# Nanobody changes at a PemK family interface

A leucine on one strand of this PemK family protein from Halobacteria forms a hydrophobic patch with a nearby valine and proline, bordered by polar and charged residues. The structures here are computed, and every effect on binding reflects a model's assessment of the interface rather than a measurement.

Target: MTESEPAFDDLERGHIVLAPDPFKSDTDITRPWVVVNNEHHPFDAQQYVVMGLTTQTWYDARVPLNDDDYSHRQAPRDSSIVPHAVASLQPQLITDYVCRVRDEPLDLAVEMLLAYLR

Starting nanobody: EVQLLESGGGEVQPGGSLRLSCAASGFTDDDYLMSWYRQAPGKQREWVSHIWYDGDTGYAESVKGRFTISRDNAKNTLYLQMSSLRAEDTAVYYCARALAGGDYYRKVWGQGTLVTVKP

Backbone model:
């Protein structure tokens, strides 16, 4: 059964979306972001904590995603979560829903971010 | 640089059908996501349908079952087959393509084609 795609104001942890990079002025340029917050976010559904994805493999500060990590095989190929590429994202900036990622790589990415902060 | 040109719009009676086309020209990377949007007078542009690089499709609830998105990679063309058209489908229809370029996806928009469903 194909489920309907989530509304952008109804995203959950693990959802991957396309949205602009806050450091780019061109709104026609987007990148993939994965939602890493849970429902305890004080502004859940109005803002999300997201981490960027990258196809670059030249450094170790990433969490690689393989095919088994995605709920659907239409996800960005050869991508990794970049824990230090963390941002707050409003639903109004999201242009597309992509897929969902399992909790395991998300948990690892969060642990990596915590290691940078504590 | 990719340029997009929509065609196939026009006037149609309620219940009628139209097929929109979106031809791409110029340099292209692999298309990651191709989409149709529409904008009715005085309203915000809204998403209608998309098709992913692997062929999976999605539709807005308001058009599900009436519209079919498809593509022809050999012709570099995106289609929207519209049937059972209603007055609320009247809008300028835009195609958009998200082209993968490493870590960034460039969304390219067409100029739009007008669909008018007469009462």
């Amino acid at each position: 059964m194909t489920e309907s795609e989530p509304a952008f104001d109804d995203l959950e942890r693990g959802h991957i979306v396309l949205a602009p990079d806050p450091f780019k002025s061109d709104t026609d340029i987007t990148r993939p972001w994965v939602v890493v917050n849970n429902e305890h976010h004080p502004f859940d559904a109005q803002q999300y904590v997201v981490m960027g994805l990258t196809t670059q493999t030249w450094y170790d500060a990433r969490v690689p995603l393989n095919d088994d990590d995605y709920s659907h095989r239409q996800a960005p190929r050869d991508s990794s979560i970049v824990p230090h590429a963390v941002a707050s994202l409003q639903p109004q900036l999201i242009t597309d829903y992509v897929c969902r990622v399992r909790d395991e790589p998300l948990d690892l990415a969060v642990e990596m971010l915590l290691a940078y902060l504590r | 640089e990719v340029q997009l040109l929509e065609s196939g719009g026009g006037e149609v009676q309620p219940g009628g059908s139209l097929r929109l086309s979106c031809a791409a020209s110029g340099f292209t990377d692999d298309d990651y996501l191709m989409s149709w949007y529409r904008q009715a007078p005085g309203k915000q542009r809204e998403w209608v349908s998309h098709i992913w690089y692997d062929g999976d499709t999605g539709y807005a609830e308001s058009v599900k079952g009436r519209f079919t998105i498809s593509r022809d990679n050999a012709k570099n063309t995106l289609y929207l087959q519209m049937s059972s058209l209603r007055a609320e489908d009247t809008a300028v229809y835009y195609c958009a393509r998200a082209l993968a370029g490493g870590d960034y996806y460039r969304k390219v928009w067409g100029q739009g084609t007008l669909v008018t469903v007469k009462p």

Numbering is sequential along each chain, not by an antibody scheme. That leucine, target L18, initially meets binder Y32 and Y105, while binder W52 rests on target Y97 and V98. In CDR3, D103 hydrogen-bonds to target T54 and T55, Y104 to target D21, and K107 forms a salt bridge with target D96. Each variant is built on the running best and compared with it.

1. L33W/W52K/R106P/K107R is predicted to diminish binding sharply. The nanobody can no longer be placed reliably. Putting lysine where binder W52 covered target Y97 and V98 may be costly, as may proline beside binder K107's backbone bond to target D28, but neither is tested alone.

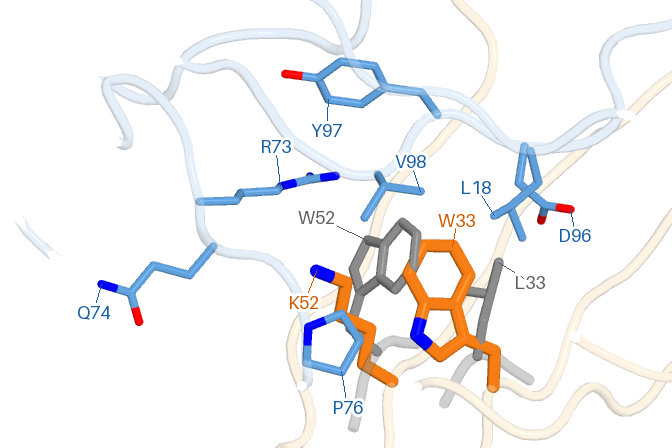
Binder W52K and L33W near target L18, D96, Y97 and V98, with old side chains gray, new ones orange and target residues blue. Only one of the repeated predictions is pictured each time, with dashes for its possible hydrogen bonds; the discussion ignores those that don't recur across predictions.

2. D103E diminishes predicted binding and leaves the binding mode uncertain. The aspartate hydrogen-bonded to target T54 and T55, including the T55 backbone. Glutamate keeps the charge, so its extra methylene probably carries the carboxylate past those partners.

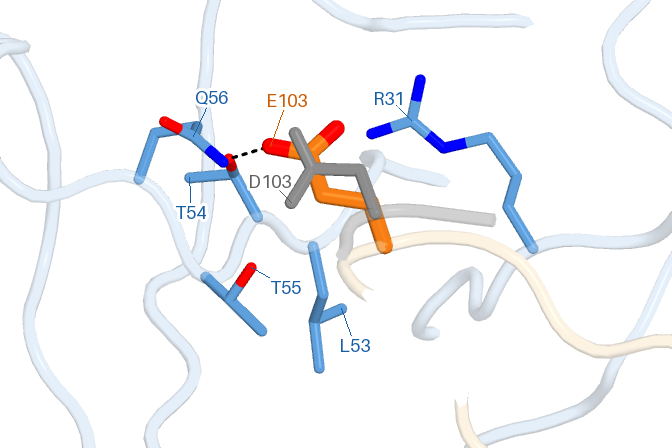
Binder D103E beside target T54, T55 and Q56.

3. With W52S/D103N/K107R, modelled binding is greatly diminished. No dependable arrangement emerges. Serine removes the ring lying on target Y97 and V98, and asparagine turns an acceptor into a donor near target T54 and T55; either could contribute.

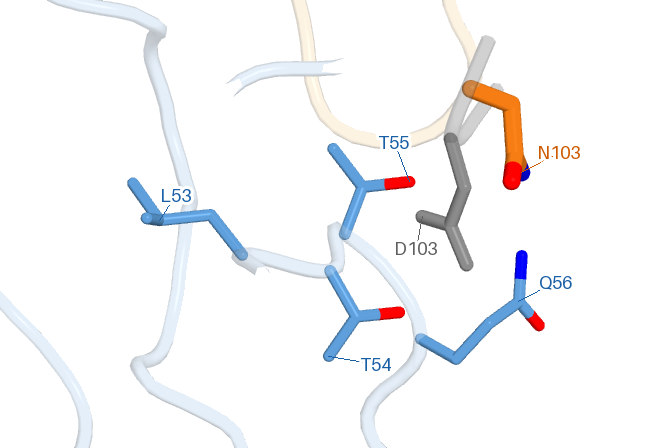
Binder D103N near target T54 and T55, with the variant laid onto the earlier design's pose.

4. D56S/A98L/Y105W/K107R is predicted to boost binding and becomes the running best. In CDR2, S56 gains a hydrogen bond to target R73. In CDR3, L98 reaches target L18 and D96, where alanine had no steady partner. Binder W105 keeps target L18 and the T30 backbone pairing while trading P32 for P76 and V98, and binder R107 preserves the salt bridge. Fuller coverage of the hydrophobic patch plausibly helps, though no single change can take the credit.

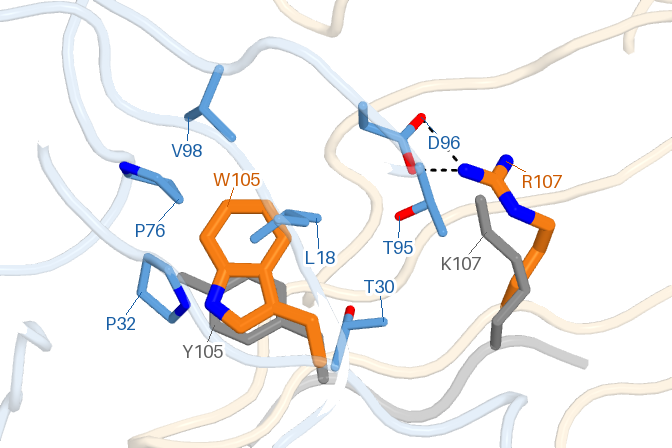
Binder Y105W and K107R among target L18, T30, P76, D96 and V98.

5. G58D/A100P boosts computed binding, and both changes are carried forward. In CDR3, P100 leans on target P76, replacing alanine's backbone bond to target R77, while binder G101 and G102 gain backbone bonds to target T55. Proline may organize the loop enough to offset placing binder D58 near the like charge of target E5.

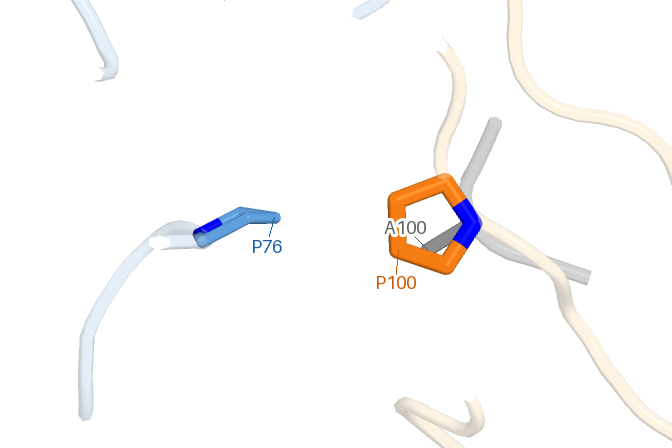
Binder A100P beside target P76.

6. For L33W/G101I/R106E, the prediction is a boost in binding, making this the running best. CDR1's L33 only grazed target D96, whereas W33 lies against target L18 and V98, although neighboring binder Y32 lets go of V98. Binder I101 loses glycine's bond to target T55, and binder E106 stays peripheral. The larger hydrophobic surface is a likely contributor, and W33 is evidently tolerated in this setting.

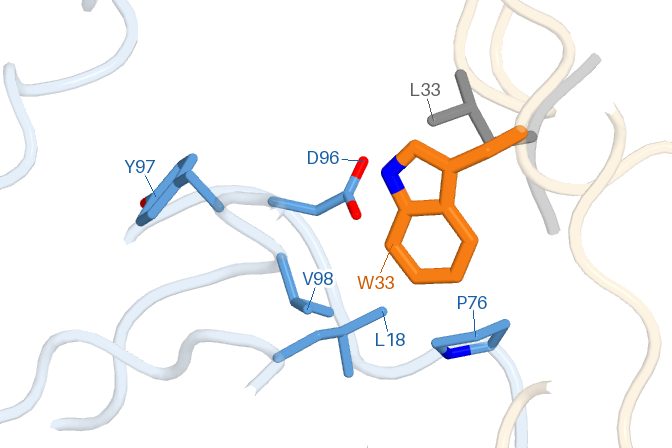
Binder L33W near target L18, D96 and V98.

7. D103N/W105E is expected to diminish binding severely. The complex has no trustworthy geometry. Asparagine may disturb the bonds to target T54 and T55, while glutamate brings charge where tryptophan covered target L18 and P76.

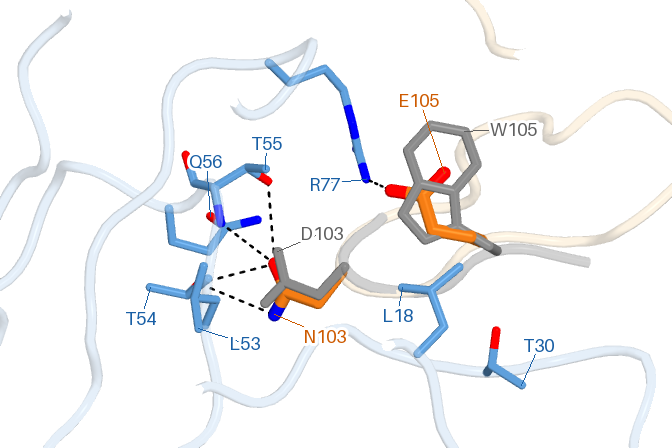
Binder D103N and W105E with target L18, T30, T54 and T55.

8. L99G greatly diminishes predicted binding. Neither residue at this CDR3 position steadily touches the target, so direct contacts do not explain it. Glycine may loosen the loop; elsewhere, binder W33 loses target L18 and binder H50 loses target E5, though other contacts form.

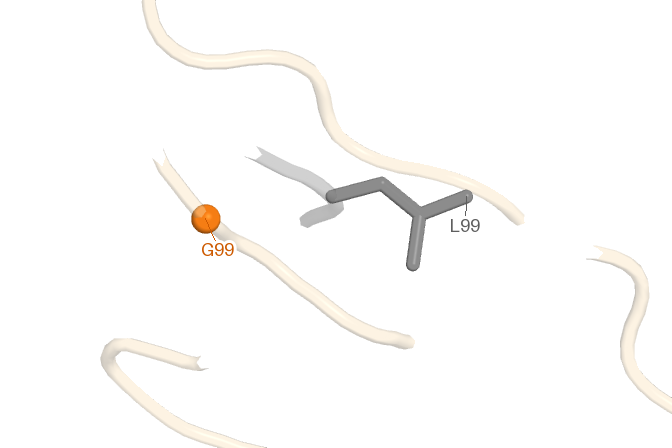
Binder L99G, with no target residue close enough to be drawn.

9. After D54G, computed binding is much diminished. This CDR2 aspartate only brushed target R73, and glycine has no steady partner. Lost charge attraction or a more flexible turn could be responsible, and binder W33 and W52 also slip off target L18 and P76, respectively.

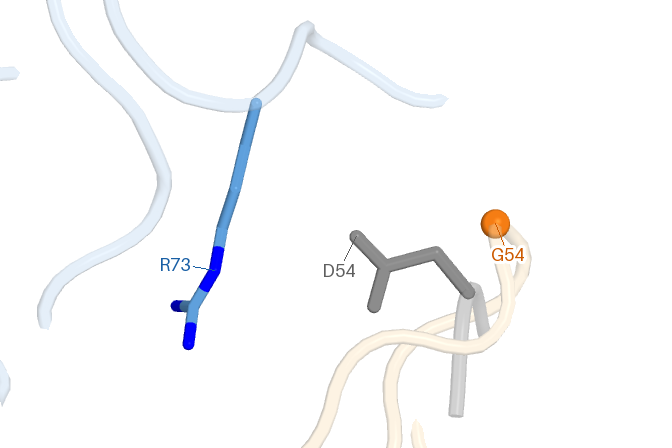
Binder D54G near target R73.

10. R107E is predicted to diminish binding steeply, with no reliable placement. The arginine lay along target D28, paired with its backbone and formed a salt bridge with target D96. A glutamate between those aspartates presumably turns attraction into repulsion.

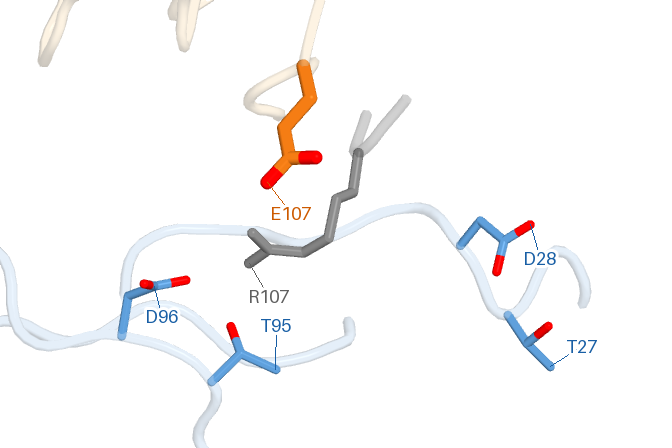
Binder R107E near target D28 and D96.

11. W105D/R107Q strongly diminishes modelled binding. The new contacts cannot be read with confidence. Aspartate seems a poor substitute for the ring over target L18 and P76, and neutral glutamine cannot keep the salt bridge to target D96.

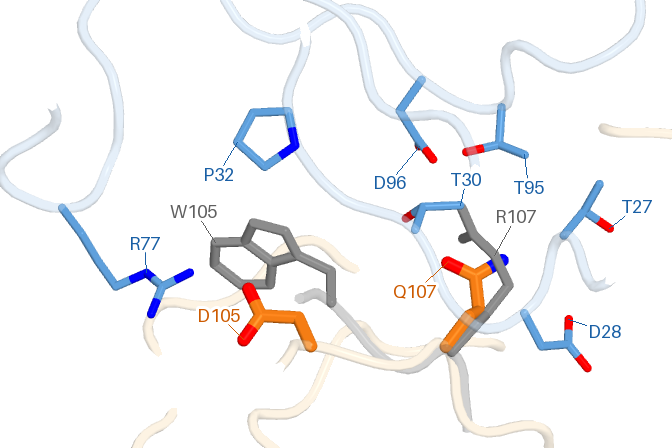
Binder W105D and R107Q near target D28, T30 and D96, with the variant laid onto the earlier design's pose.

12. Y53D/D103L/E106M leaves predicted binding far diminished and the docking unresolved. Binder Y53 rested on target P76, while binder E106 scarcely reached the target. Leucine's inability to replace aspartate's bonds to target T54 and T55 is one plausible cause.

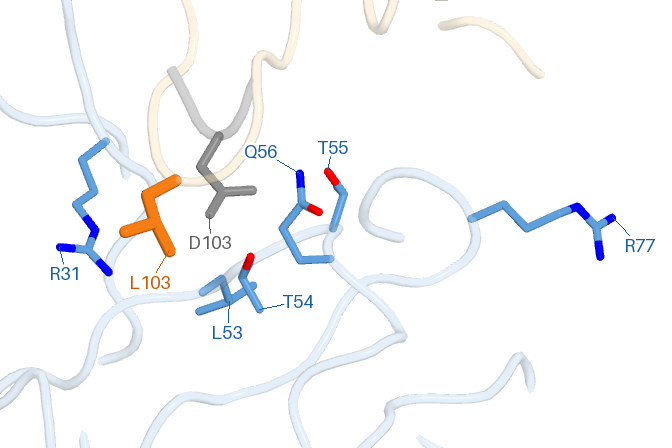
Binder D103L among target R31, T54, T55 and R77.

13. W52L is predicted to boost binding and joins the running best. Tryptophan touched target R73, P76 and V98; leucine keeps only R73. Neighboring binder Y53 now reaches target V98 and bonds to the Q74 backbone, suggesting that a smaller hydrophobic residue lets CDR2 settle more favorably.

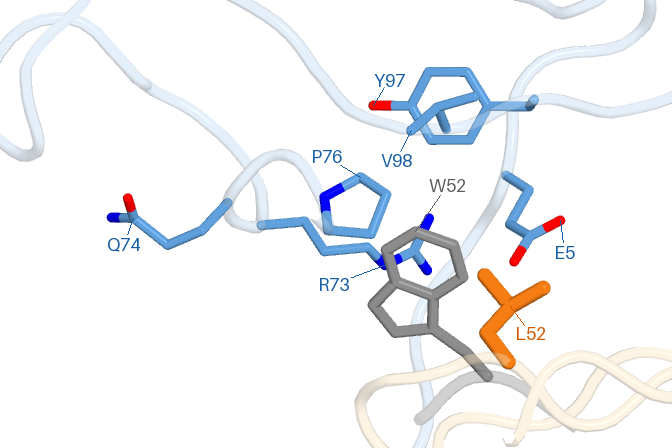
Binder W52L near target R73, Q74, P76 and V98.

14. D54S diminishes expected binding by a wide margin. In the running best, the aspartate now forms a salt bridge with target R73, whereas serine merely skims target Q74. The nanobody shifts, and its W33 leaves target L18 and D96. Together with D54G, this suggests that the carboxylate helps position CDR2.

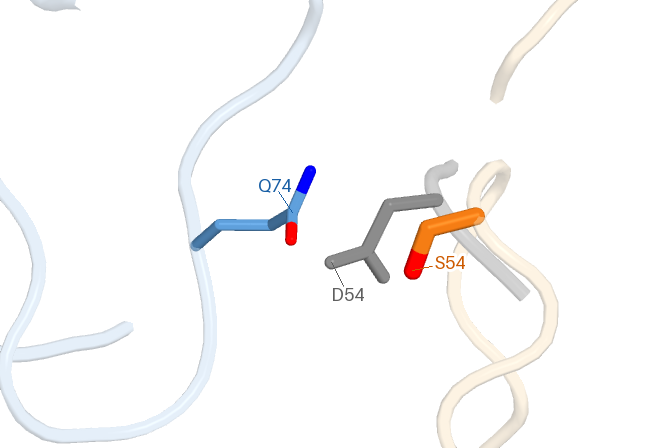
Binder D54S near target Q74, with the old binder laid onto the new pose.

15. Y53L leaves predicted binding essentially unchanged, so tyrosine stays. Leucine gives up the packing on target R73, A75, P76 and V98 and the bonds to the Q74 and V98 backbones. Binder Y32 and W33 pick up target P76, which may compensate: a residue with many contacts can still be replaceable.

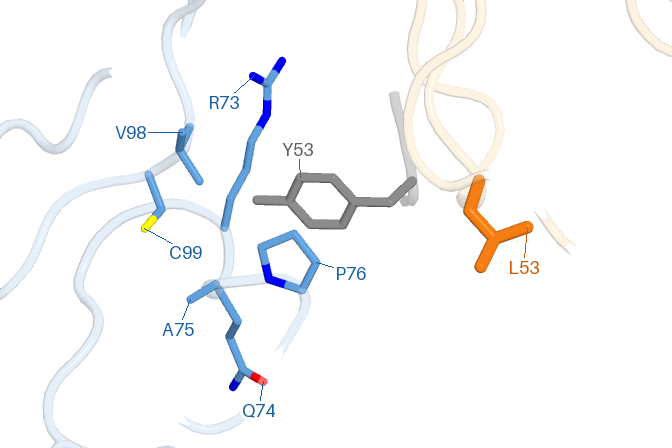
Binder Y53L beside target R73, Q74, P76 and V98.

16. With Y53H/D103N/Y104W, binding is predicted to diminish heavily, and no clear interface forms. Binder Y104 hydrogen-bonded to target D21 and lay against T30 and R31. Altering it along with binder D103 may disrupt adjoining polar contacts, though histidine's share is unknown.

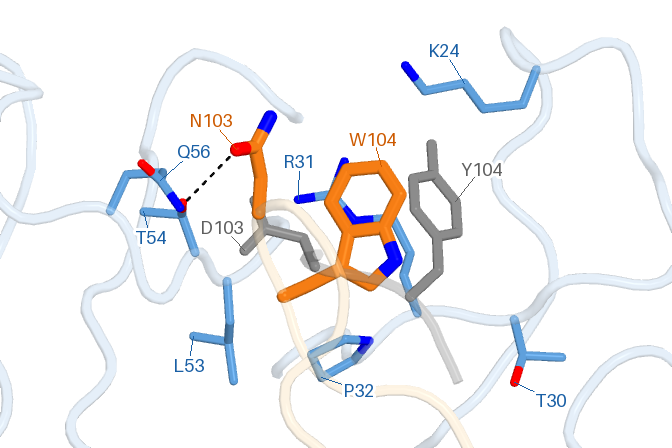
Binder D103N and Y104W among target T30, R31 and T54.

17. Y53W/G102Y/R107H greatly diminishes computed binding, leaving the nanobody's position in doubt. Histidine, mostly neutral, is unlikely to sustain the salt bridge to target D96. The added rings may also crowd the target loop where binder Y53 met P76 and binder G102 bonded to R77.

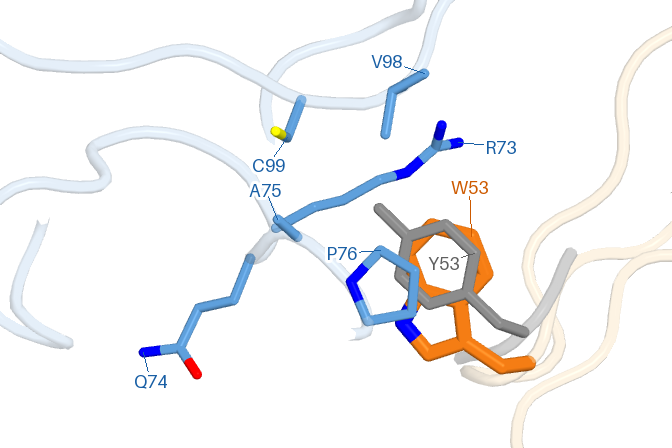
Binder Y53W near target R73, P76 and V98.

The best design overall is variant 13, predicted to bind far better than the start. It carries L33W/W52L/D56S/G58D/A98L/A100P/G101I/Y105W/R106E/K107R, and its interface is modelled with confidence.

Final nanobody: EVQLLESGGGEVQPGGSLRLSCAASGFTDDDYWMSWYRQAPGKQREWVSHILYDGSTDYAESVKGRFTISRDNAKNTLYLQMSSLRAEDTAVYYCARLLPIGDYWERVWGQGTLVTVKP

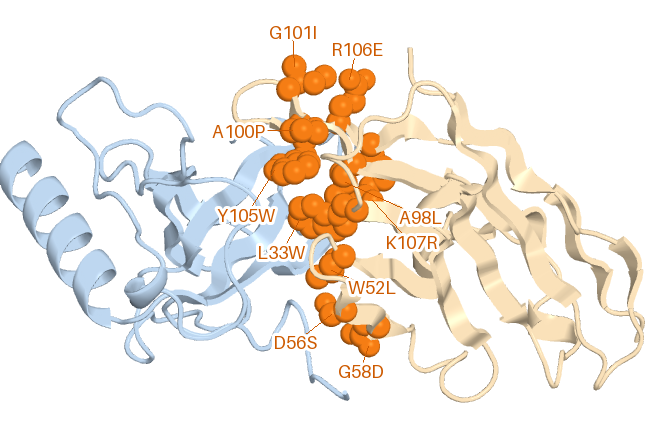
The final complex, with the target pale blue, the binder pale orange and side chains that differ from the start as orange spheres.

The predictions favor a binder that covers target L18, P76 and V98 with large nonpolar side chains, here W33 and W105, although both arrived alongside other changes. Around that patch they favor matched polar partners: binder D54 for target R73, binder D103 for target T54 and T55, and a positive residue at binder 107 for target D96. Binder Y104 retains its bond to target D21, and CDR3 pairs with the target backbone at D28 and T30. In CDR2, leucine is preferred to tryptophan at 52, while 53 accepts tyrosine or leucine.

The binder changes to avoid are lengthening D103, removing the carboxylate at 54, reversing the charge at 107 and putting glycine at 99, even though that position makes no steady target contact. Acids at 105 and neutral replacements at 103 also look unfavorable, though that evidence comes only from combined changes.